Side-chain swaps in an antibody Fv against Pcc1

The binder covered a set of strands on the transcription factor Pcc1 from Stramenopiles, along with neighbouring loops and the start of a helix. The surface mixed acidic side chains with small hydrophobic ones. All structures and binding effects described here were computed, and none was measured in a laboratory.

Target sequence: MSATHPYECDISLAFPEAVDAAYALETLRVDAELQPDKITRTLAVEGTNLVVHFEATEIRLLRAAVSSFYDMGLLVARTLLEFKE

Starting Fv: VH: DVQLQESGPSLVKPSQTLSLTCSVTGDSISRNLWSWIRKFPGNRLEYMGYVFSKTIRKYNPSLKSRISITRDTSKNQYYLDLNSVTTEDTATYYCANSYFDYWGQGTLVTVSA VL: DIVLTQSPATLSVTPGNSVSLSCRASQSVGKNLHWYQQKSHESPRLLIKAASESVSGIPSRFSGSGSGTDFTLSINSVETEDFGMYFCQQIYNFPSTFGGGTKLEIK

Predicted structure:
Amino acid sequence: MSATHPYECDISLAFPEAVDAAYALETLRVDAELQPDKITRTLAVEGTNLVVHFEATEIRLLRAAVSSFYDMGLLVARTLLEFKE
Amino acid sequence: DVQLQESGPSLVKPSQTLSLTCSVTGDSISRNLWSWIRKFPGNRLEYMGYVFSKTIRKYNPSLKSRISITRDTSKNQYYLDLNSVTTEDTATYYCANSYFDYWGQGTLVTVSA
Amino acid sequence: DIVLTQSPATLSVTPGNSVSLSCRASQSVGKNLHWYQQKSHESPRLLIKAASESVSGIPSRFSGSGSGTDFTLSINSVETEDFGMYFCQQIYNFPSTFGGGTKLEIK
Repeated sequence: MSATHPYECDISLAFPEAVDAAYALETLRVDAELQPDKITRTLAVEGTNLVVHFEATEIRLLRAAVSSFYDMGLLVARTLLEFKE
Repeated sequence: DVQLQESGPSLVKPSQTLSLTCSVTGDSISRNLWSWIRKFPGNRLEYMGYVFSKTIRKYNPSLKSRISITRDTSKNQYYLDLNSVTTEDTATYYCANSYFDYWGQGTLVTVSA
Repeated sequence: DIVLTQSPATLSVTPGNSVSLSCRASQSVGKNLHWYQQKSHESPRLLIKAASESVSGIPSRFSGSGSGTDFTLSINSVETEDFGMYFCQQIYNFPSTFGGGTKLEIK
């Protein structure tokens, strides 16, 4: 437990293949956090899933980061579906 | 450049807890997912489980409740604890990263009276 | 658990010849399969990821093909340093599983 970042959230996004999850990770990893001293985001691939851990100093920063990540995740998923077809 | 190194005892008595450490350099363990794999005599490999965060960790059901994988981000280490070992747990234990492109050297653990 | 069956268990080959190693999955894993080489007293070395993708630092004589349930690792013009064990691994369903291995030995 971190006293400096008490607000945490874990997200798991499932993909058809591990390479899709890896592509999503590389695409989303380049997105820089606006307030890196107040919120951190960690991404990794587990099998065919992209797993994400957020830690934040304030709940509203956590909510904004999660919402932004969800929006970007949808964009990445649509891009993958278009290129596969 | 990422490097992983297993450490711990080479001999454990039956019914004891096998405890191993994986030391990671060249990457922060807080930024990745980290695994334990073992290789039995006879060249059979078994994926044991992983740790990613305080709440995201997953273990092979074959190990039931005997296994725990934890981490210490301040030491850049993660750990394997395997309870109630038997001679069937004799194996070479490896740590590895999420993409399986970096492995430790492996450490042989023998379970014997 | 997804079972991976590797064949043959042992493959004897004269250096310079080409070989193919088989890995069959008990259910479809898509392209979610890795190939490894492991020599005596060494850790596994990733050769091919995602069924057919190359890995940096691996000689081009190694290639992979297949999807679903049937996978092949091909080694063109086998060299003496290629002898050892070869394993496939599925990363589709948890827990990840490995095949029983194919031993590549000198004929």

Numbering runs sequentially along each chain, without an antibody scheme. Binder residues carry a VH or VL label, and unlabelled residues belong to the target.

At the start, CDR-H2 lay across the strands. VH F52 packed on T42, L43, A44, V51, V52 and H53, VH S53 and VH T55 hydrogen-bonded to D10, and VH K54 formed a salt bridge with E8. VH L33 and VH Y50 rested on E46, while VL N32 and VL I91 met A18. Each mutant was compared with the parent sequence, meaning the best design up to that point.

According to the model, swapping L to H at VH position 33 and S to L at VH position 98 likely diminished binding greatly. The old residues had packed on E46 and grazed V45, respectively. The mutant had no reliable pose, so its new contacts could not be read.

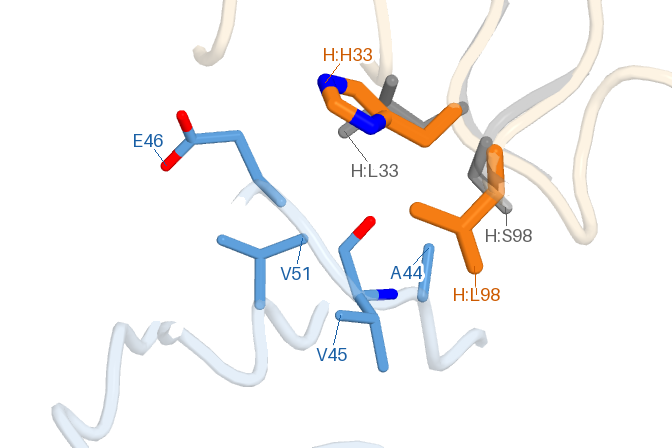
L to H at VH position 33 and S to L at VH position 98 are overlaid on the earlier pose near V45 and E46, with old side chains gray, new ones orange and target residues blue. These views use one predicted model apiece and draw its polar contacts as dashes; the description keeps to bonds found in a majority of the models.

The swaps K to R at VH position 54 and I to T at VH position 56 were predicted to be affinity-enhancing. Arginine kept the E8 salt bridge, added another with E55 and hydrogen-bonded to S2, plausibly because its broad charged tip can engage several partners. Threonine replaced packing on D10 with a hydrogen bond, and VL K31 gained a backbone hydrogen bond to E17. Both swaps entered the parent sequence.

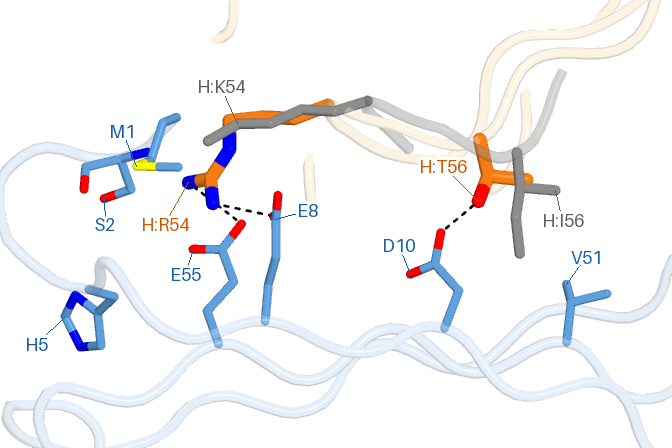
K to R at VH position 54 and I to T at VH position 56 are shown with S2, E8, D10 and E55.

With I to T at VL position 91 and Y to H at VL position 92, predicted binding was weaker than for the parent sequence. Isoleucine had packed on A18, and tyrosine had brushed P16 and T48. Smaller, polar threonine may have suited the alanine less well, but the mutant's placement was too uncertain to tell.

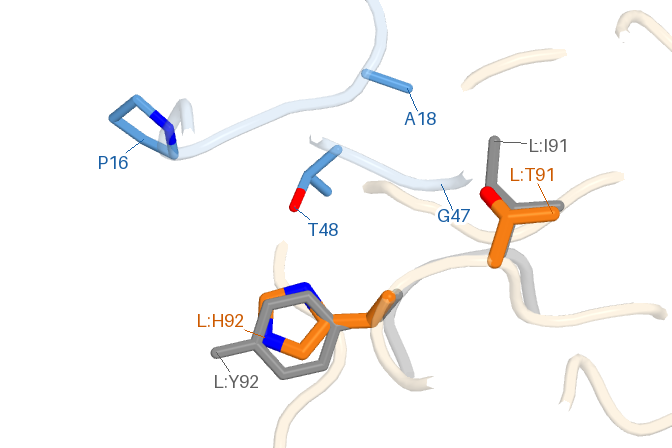
I to T at VL position 91 and Y to H at VL position 92 appear beside P16, A18 and T48.

A mutant with R to G at VH position 54 and A to R at VL position 50 underperformed the parent sequence in the model. Glycine gave up all of arginine's contacts, and VH T55 lost its bond to D10. The new VL arginine packed on A18 and V19, where alanine had only grazed V19, but apparently this did not compensate.

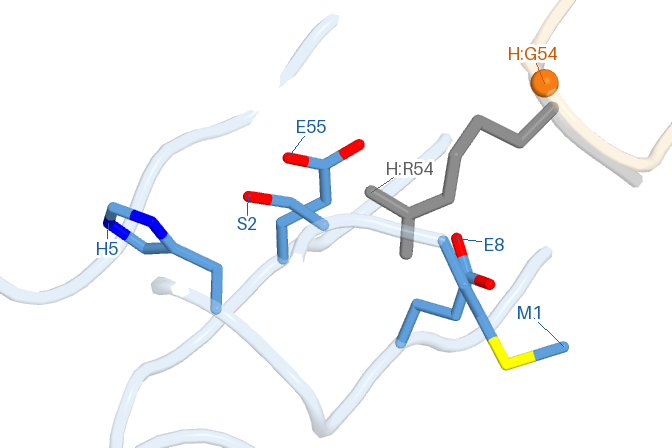
R to G at VH position 54 is shown with S2, E8 and E55.

After swapping R to N at VH position 31 and T to K at VH position 56, predicted affinity held steady. Asparagine skimmed T42 and L43, as arginine had. Lysine lost threonine's hydrogen bond to D10, while VH Y50 gained one to E46, perhaps an even trade. Neither swap was kept.

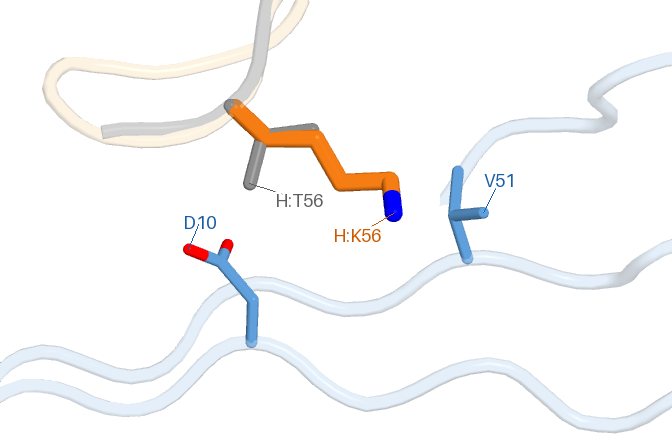
T to K at VH position 56 is drawn near D10 and V51.

The model indicated that R to K at VH position 54 and I to L at VL position 91 likely diminished binding. Lysine kept the charge but only brushed E8, without either salt bridge. Leucine left A18 for faint contact with G47 and T48. Both swaps were conservative, which suggested that shape mattered at one or both sites.

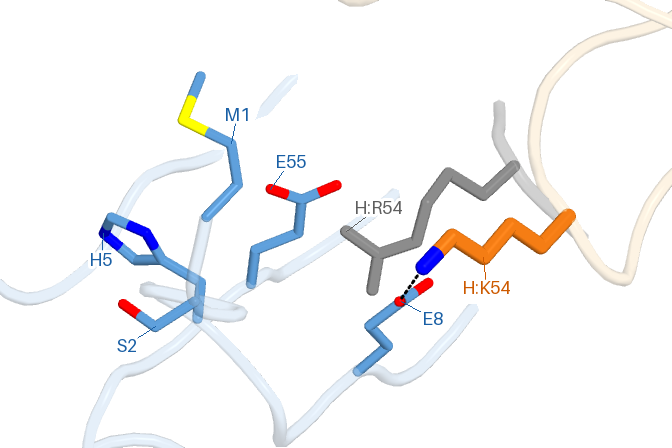
R to K at VH position 54 appears with S2, E8 and E55.

Y to S at VH position 50 and F to I at VH position 52 were together computed to be strongly affinity-reducing. No dependable pose emerged. The pair removed the ring lying on E46 and the ring spanning two strands, and smaller side chains presumably could not cover that surface.

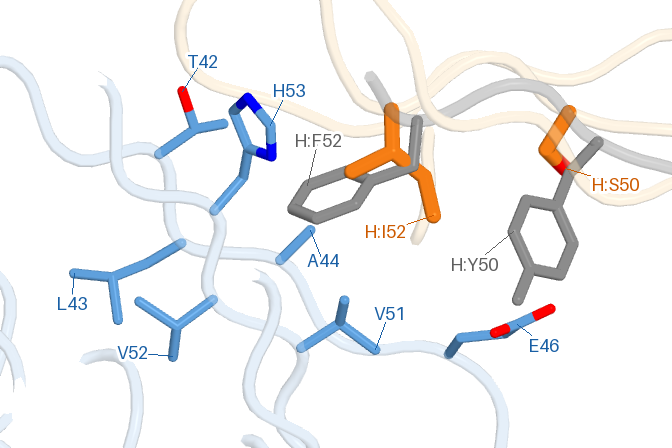
Y to S at VH position 50 and F to I at VH position 52 are shown with A44, E46, V51 and H53.

With N to Y at VL position 32 and I to D at VL position 91, modelled binding was far weaker, and the Fv could not be placed with confidence. Asparagine had packed on E17 and T48 and hydrogen-bonded to the A18 backbone. A bulky ring may have crowded that spot, and aspartate was probably a poor substitute for isoleucine against nonpolar A18.

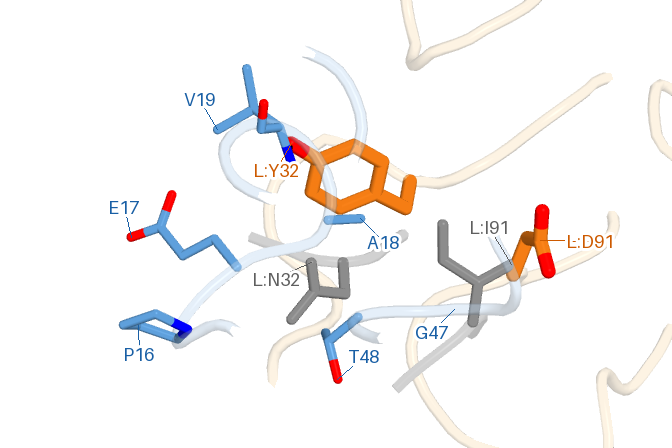
N to Y at VL position 32 and I to D at VL position 91 are drawn near E17, A18 and T48.

A mutant carrying K to G at VL position 31 and Y to K at VL position 92 was predicted to outperform the parent sequence. Glycine kept the backbone hydrogen bond to E17, which needs no side chain, and lysine touched P16 and T48 as lightly as tyrosine had. These contacts did not explain the gain. Both swaps were carried forward.

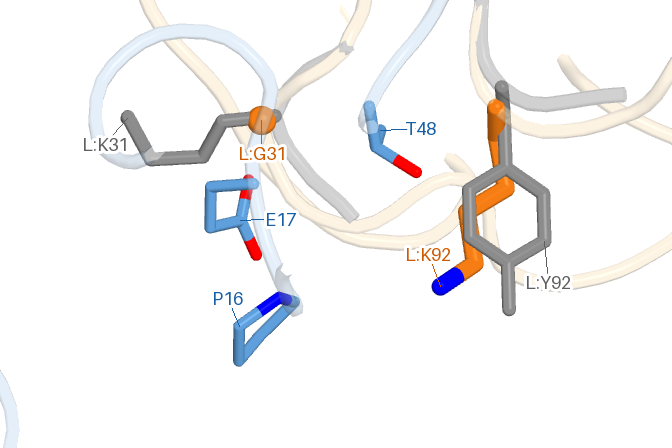
K to G at VL position 31 and Y to K at VL position 92 appear with P16, E17 and T48.

When the binder was modified by N to D at VL position 32 and I to V at VL position 91, its computed affinity fell. Aspartate kept the bond to the A18 backbone, but replaced a hydrogen bond to E17 with a close approach of like charges. The shorter valine only grazed A18.

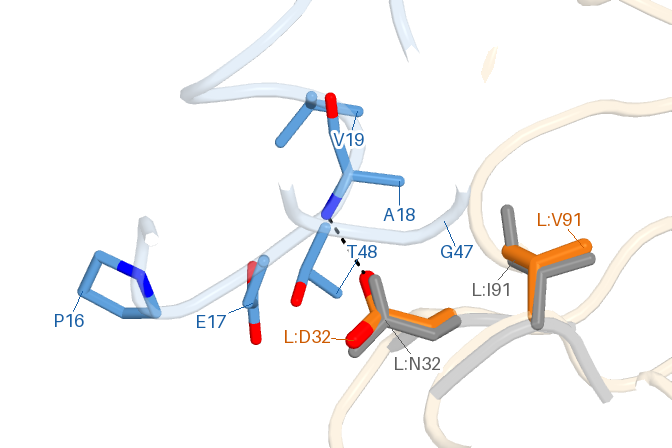
N to D at VL position 32 and I to V at VL position 91 are shown beside E17 and A18.

By the model's account, R to W at VH position 54 and G to N at VL position 30 likely weakened binding. Tryptophan packed on M1 and E8 and hydrogen-bonded to E8 but, being uncharged, could not keep the salt bridge. The new asparagine added only a light touch on P16, and VL N32 lost its bond to E17.

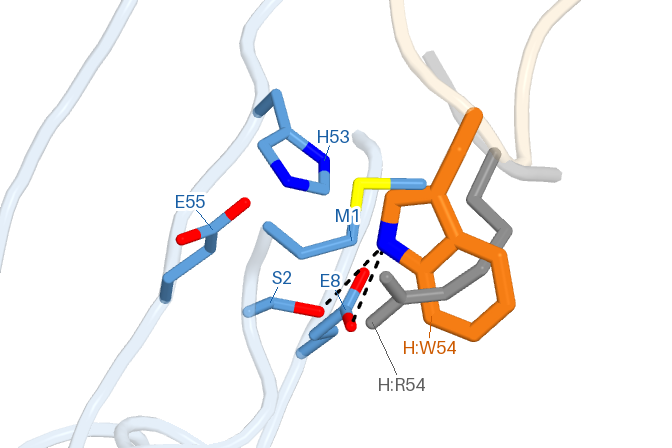
R to W at VH position 54 is drawn with M1, E8 and E55.

The swaps Y to R at VH position 50 and S to Y at VH position 53 were predicted to be affinity-reducing. Arginine added a salt bridge with E46, as did VH K58, and the new tyrosine hydrogen-bonded to T42. However, VH positions 53 and 56 lost their bonds to D10, VH F52 left V52, and VL I91 no longer packed on A18. These losses seemingly outweighed the added contacts.

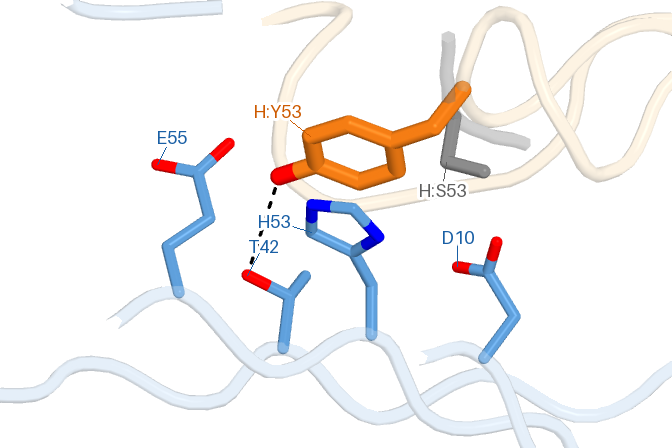
S to Y at VH position 53 is shown near D10, T42 and H53.

With Y to M at VH position 50 and S to D at VH position 53, expected binding was far weaker than for the parent sequence. No trustworthy pose was found. Methionine removed the ring on E46, and aspartate may have been repelled by D10, to which serine had hydrogen-bonded.

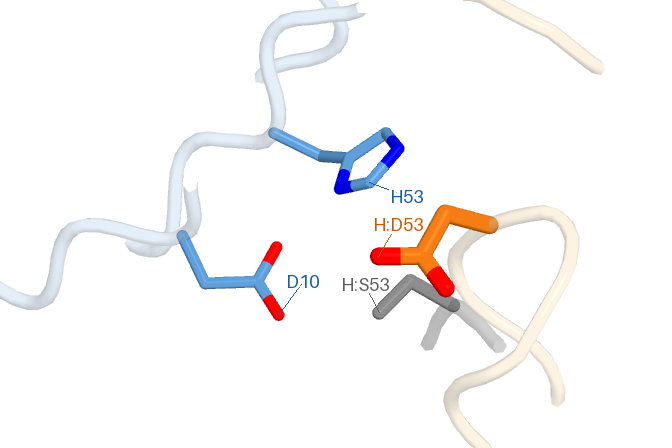
S to D at VH position 53 appears beside D10 and H53.

A mutant with T to N at VH position 56 and S to L at VL position 54 outperformed the parent sequence in the prediction. Asparagine packed on D10 without threonine's hydrogen bond, and VH F52 regained packing on L43. Neither residue at VL position 54 made steady contact, so the source of the gain was unclear. Both swaps joined the parent sequence.

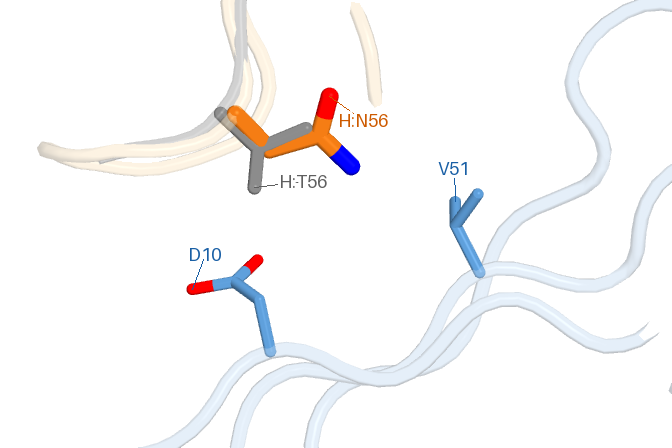
T to N at VH position 56 is drawn with D10 and V51.

On swapping G to K at VL position 30 and I to V at VL position 91, predicted affinity fell. Lysine packed on E17, which glycine had only skimmed, but VL G31 and VL N32 both lost their hydrogen bonds to it. Valine made the same faint contacts that isoleucine made in this parent sequence.

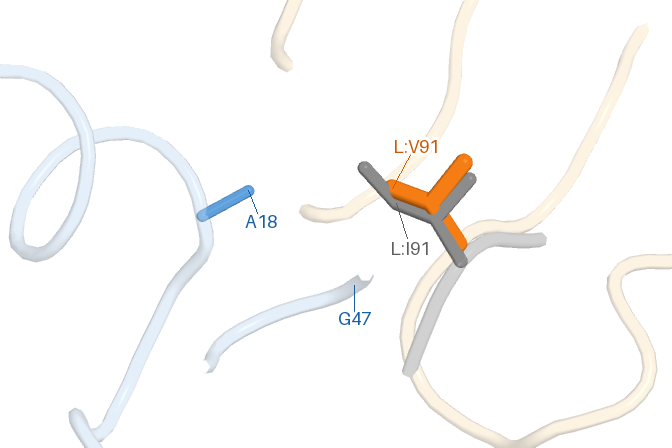
I to V at VL position 91 is shown near A18 and G47.

The model suggested that N to D at VL position 32 and F to Y at VL position 94 likely had no effect on binding, and neither was kept. Aspartate again faced the like charge of E17 while holding the A18 backbone, and tyrosine brushed E46 as phenylalanine had. This hinted that the earlier loss with this aspartate owed more to the accompanying valine, although neither was tested alone.

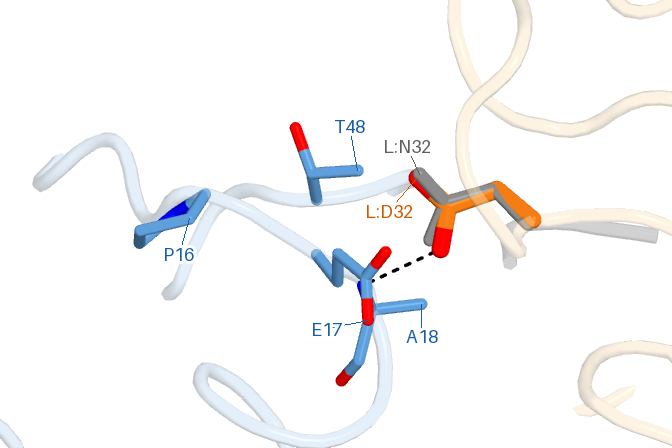
N to D at VL position 32 appears with E17 and A18.

L to Q at VH position 33 and S to F at VH position 53 were computed to be strongly affinity-reducing. The mutant's pose was unresolved. Phenylalanine could not reproduce serine's hydrogen bond to D10, and polar glutamine may have packed less well on E46 than leucine had.

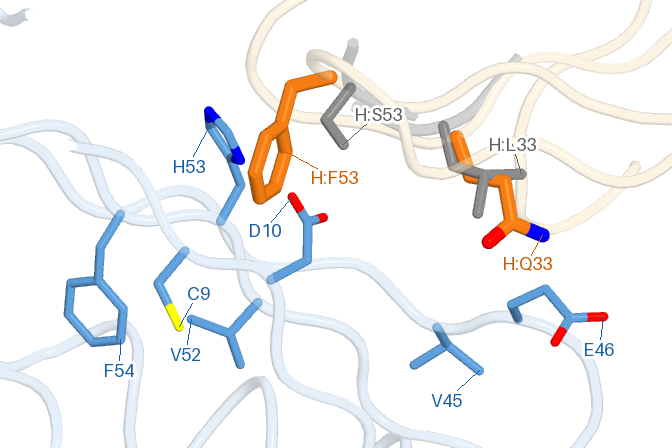
L to Q at VH position 33 and S to F at VH position 53 are overlaid on the earlier pose near D10, E46 and H53.

The best design overall carried VH R54, VH N56, VL G31, VL K92 and VL L54. It was predicted to bind far better than the start, with moderate confidence in its interface.

Final Fv: VH: DVQLQESGPSLVKPSQTLSLTCSVTGDSISRNLWSWIRKFPGNRLEYMGYVFSRTNRKYNPSLKSRISITRDTSKNQYYLDLNSVTTEDTATYYCANSYFDYWGQGTLVTVSA VL: DIVLTQSPATLSVTPGNSVSLSCRASQSVGGNLHWYQQKSHESPRLLIKAASELVSGIPSRFSGSGSGTDFTLSINSVETEDFGMYFCQQIKNFPSTFGGGTKLEIK

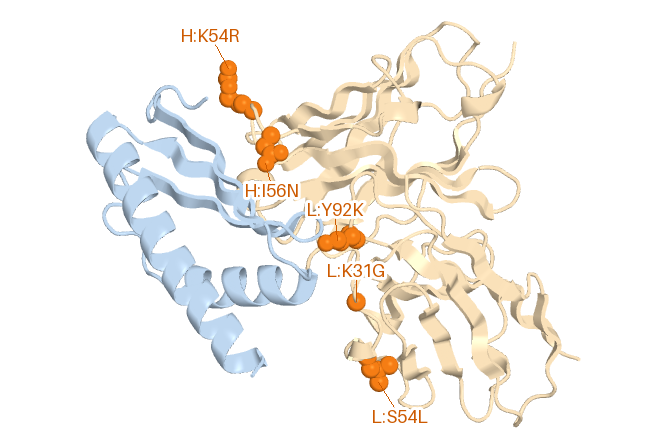
The whole final complex is shown with the target pale blue, the binder pale orange and side chains that differ from the start as orange spheres.

Because swaps came in pairs, the preferences at single positions remained inferences. On the strands, the predictions favored aromatic VH F52 over A44 and V51, VH L33 and VH Y50 against E46, small hydroxyl side chains at VH positions 53 and 55 for D10, and arginine at VH position 54 for E8. VH position 56 was more tolerant. Near the helix, they favored isoleucine at VL position 91, glycine at VL position 30, and a compact hydrogen-bonding residue at VL position 32 for the A18 backbone. They argued against losing the VH aromatic rings, putting bulk or negative charge at VH position 53, making VH position 33 polar, or gaining new contacts at the cost of the hydrogen bonds to D10 and E17.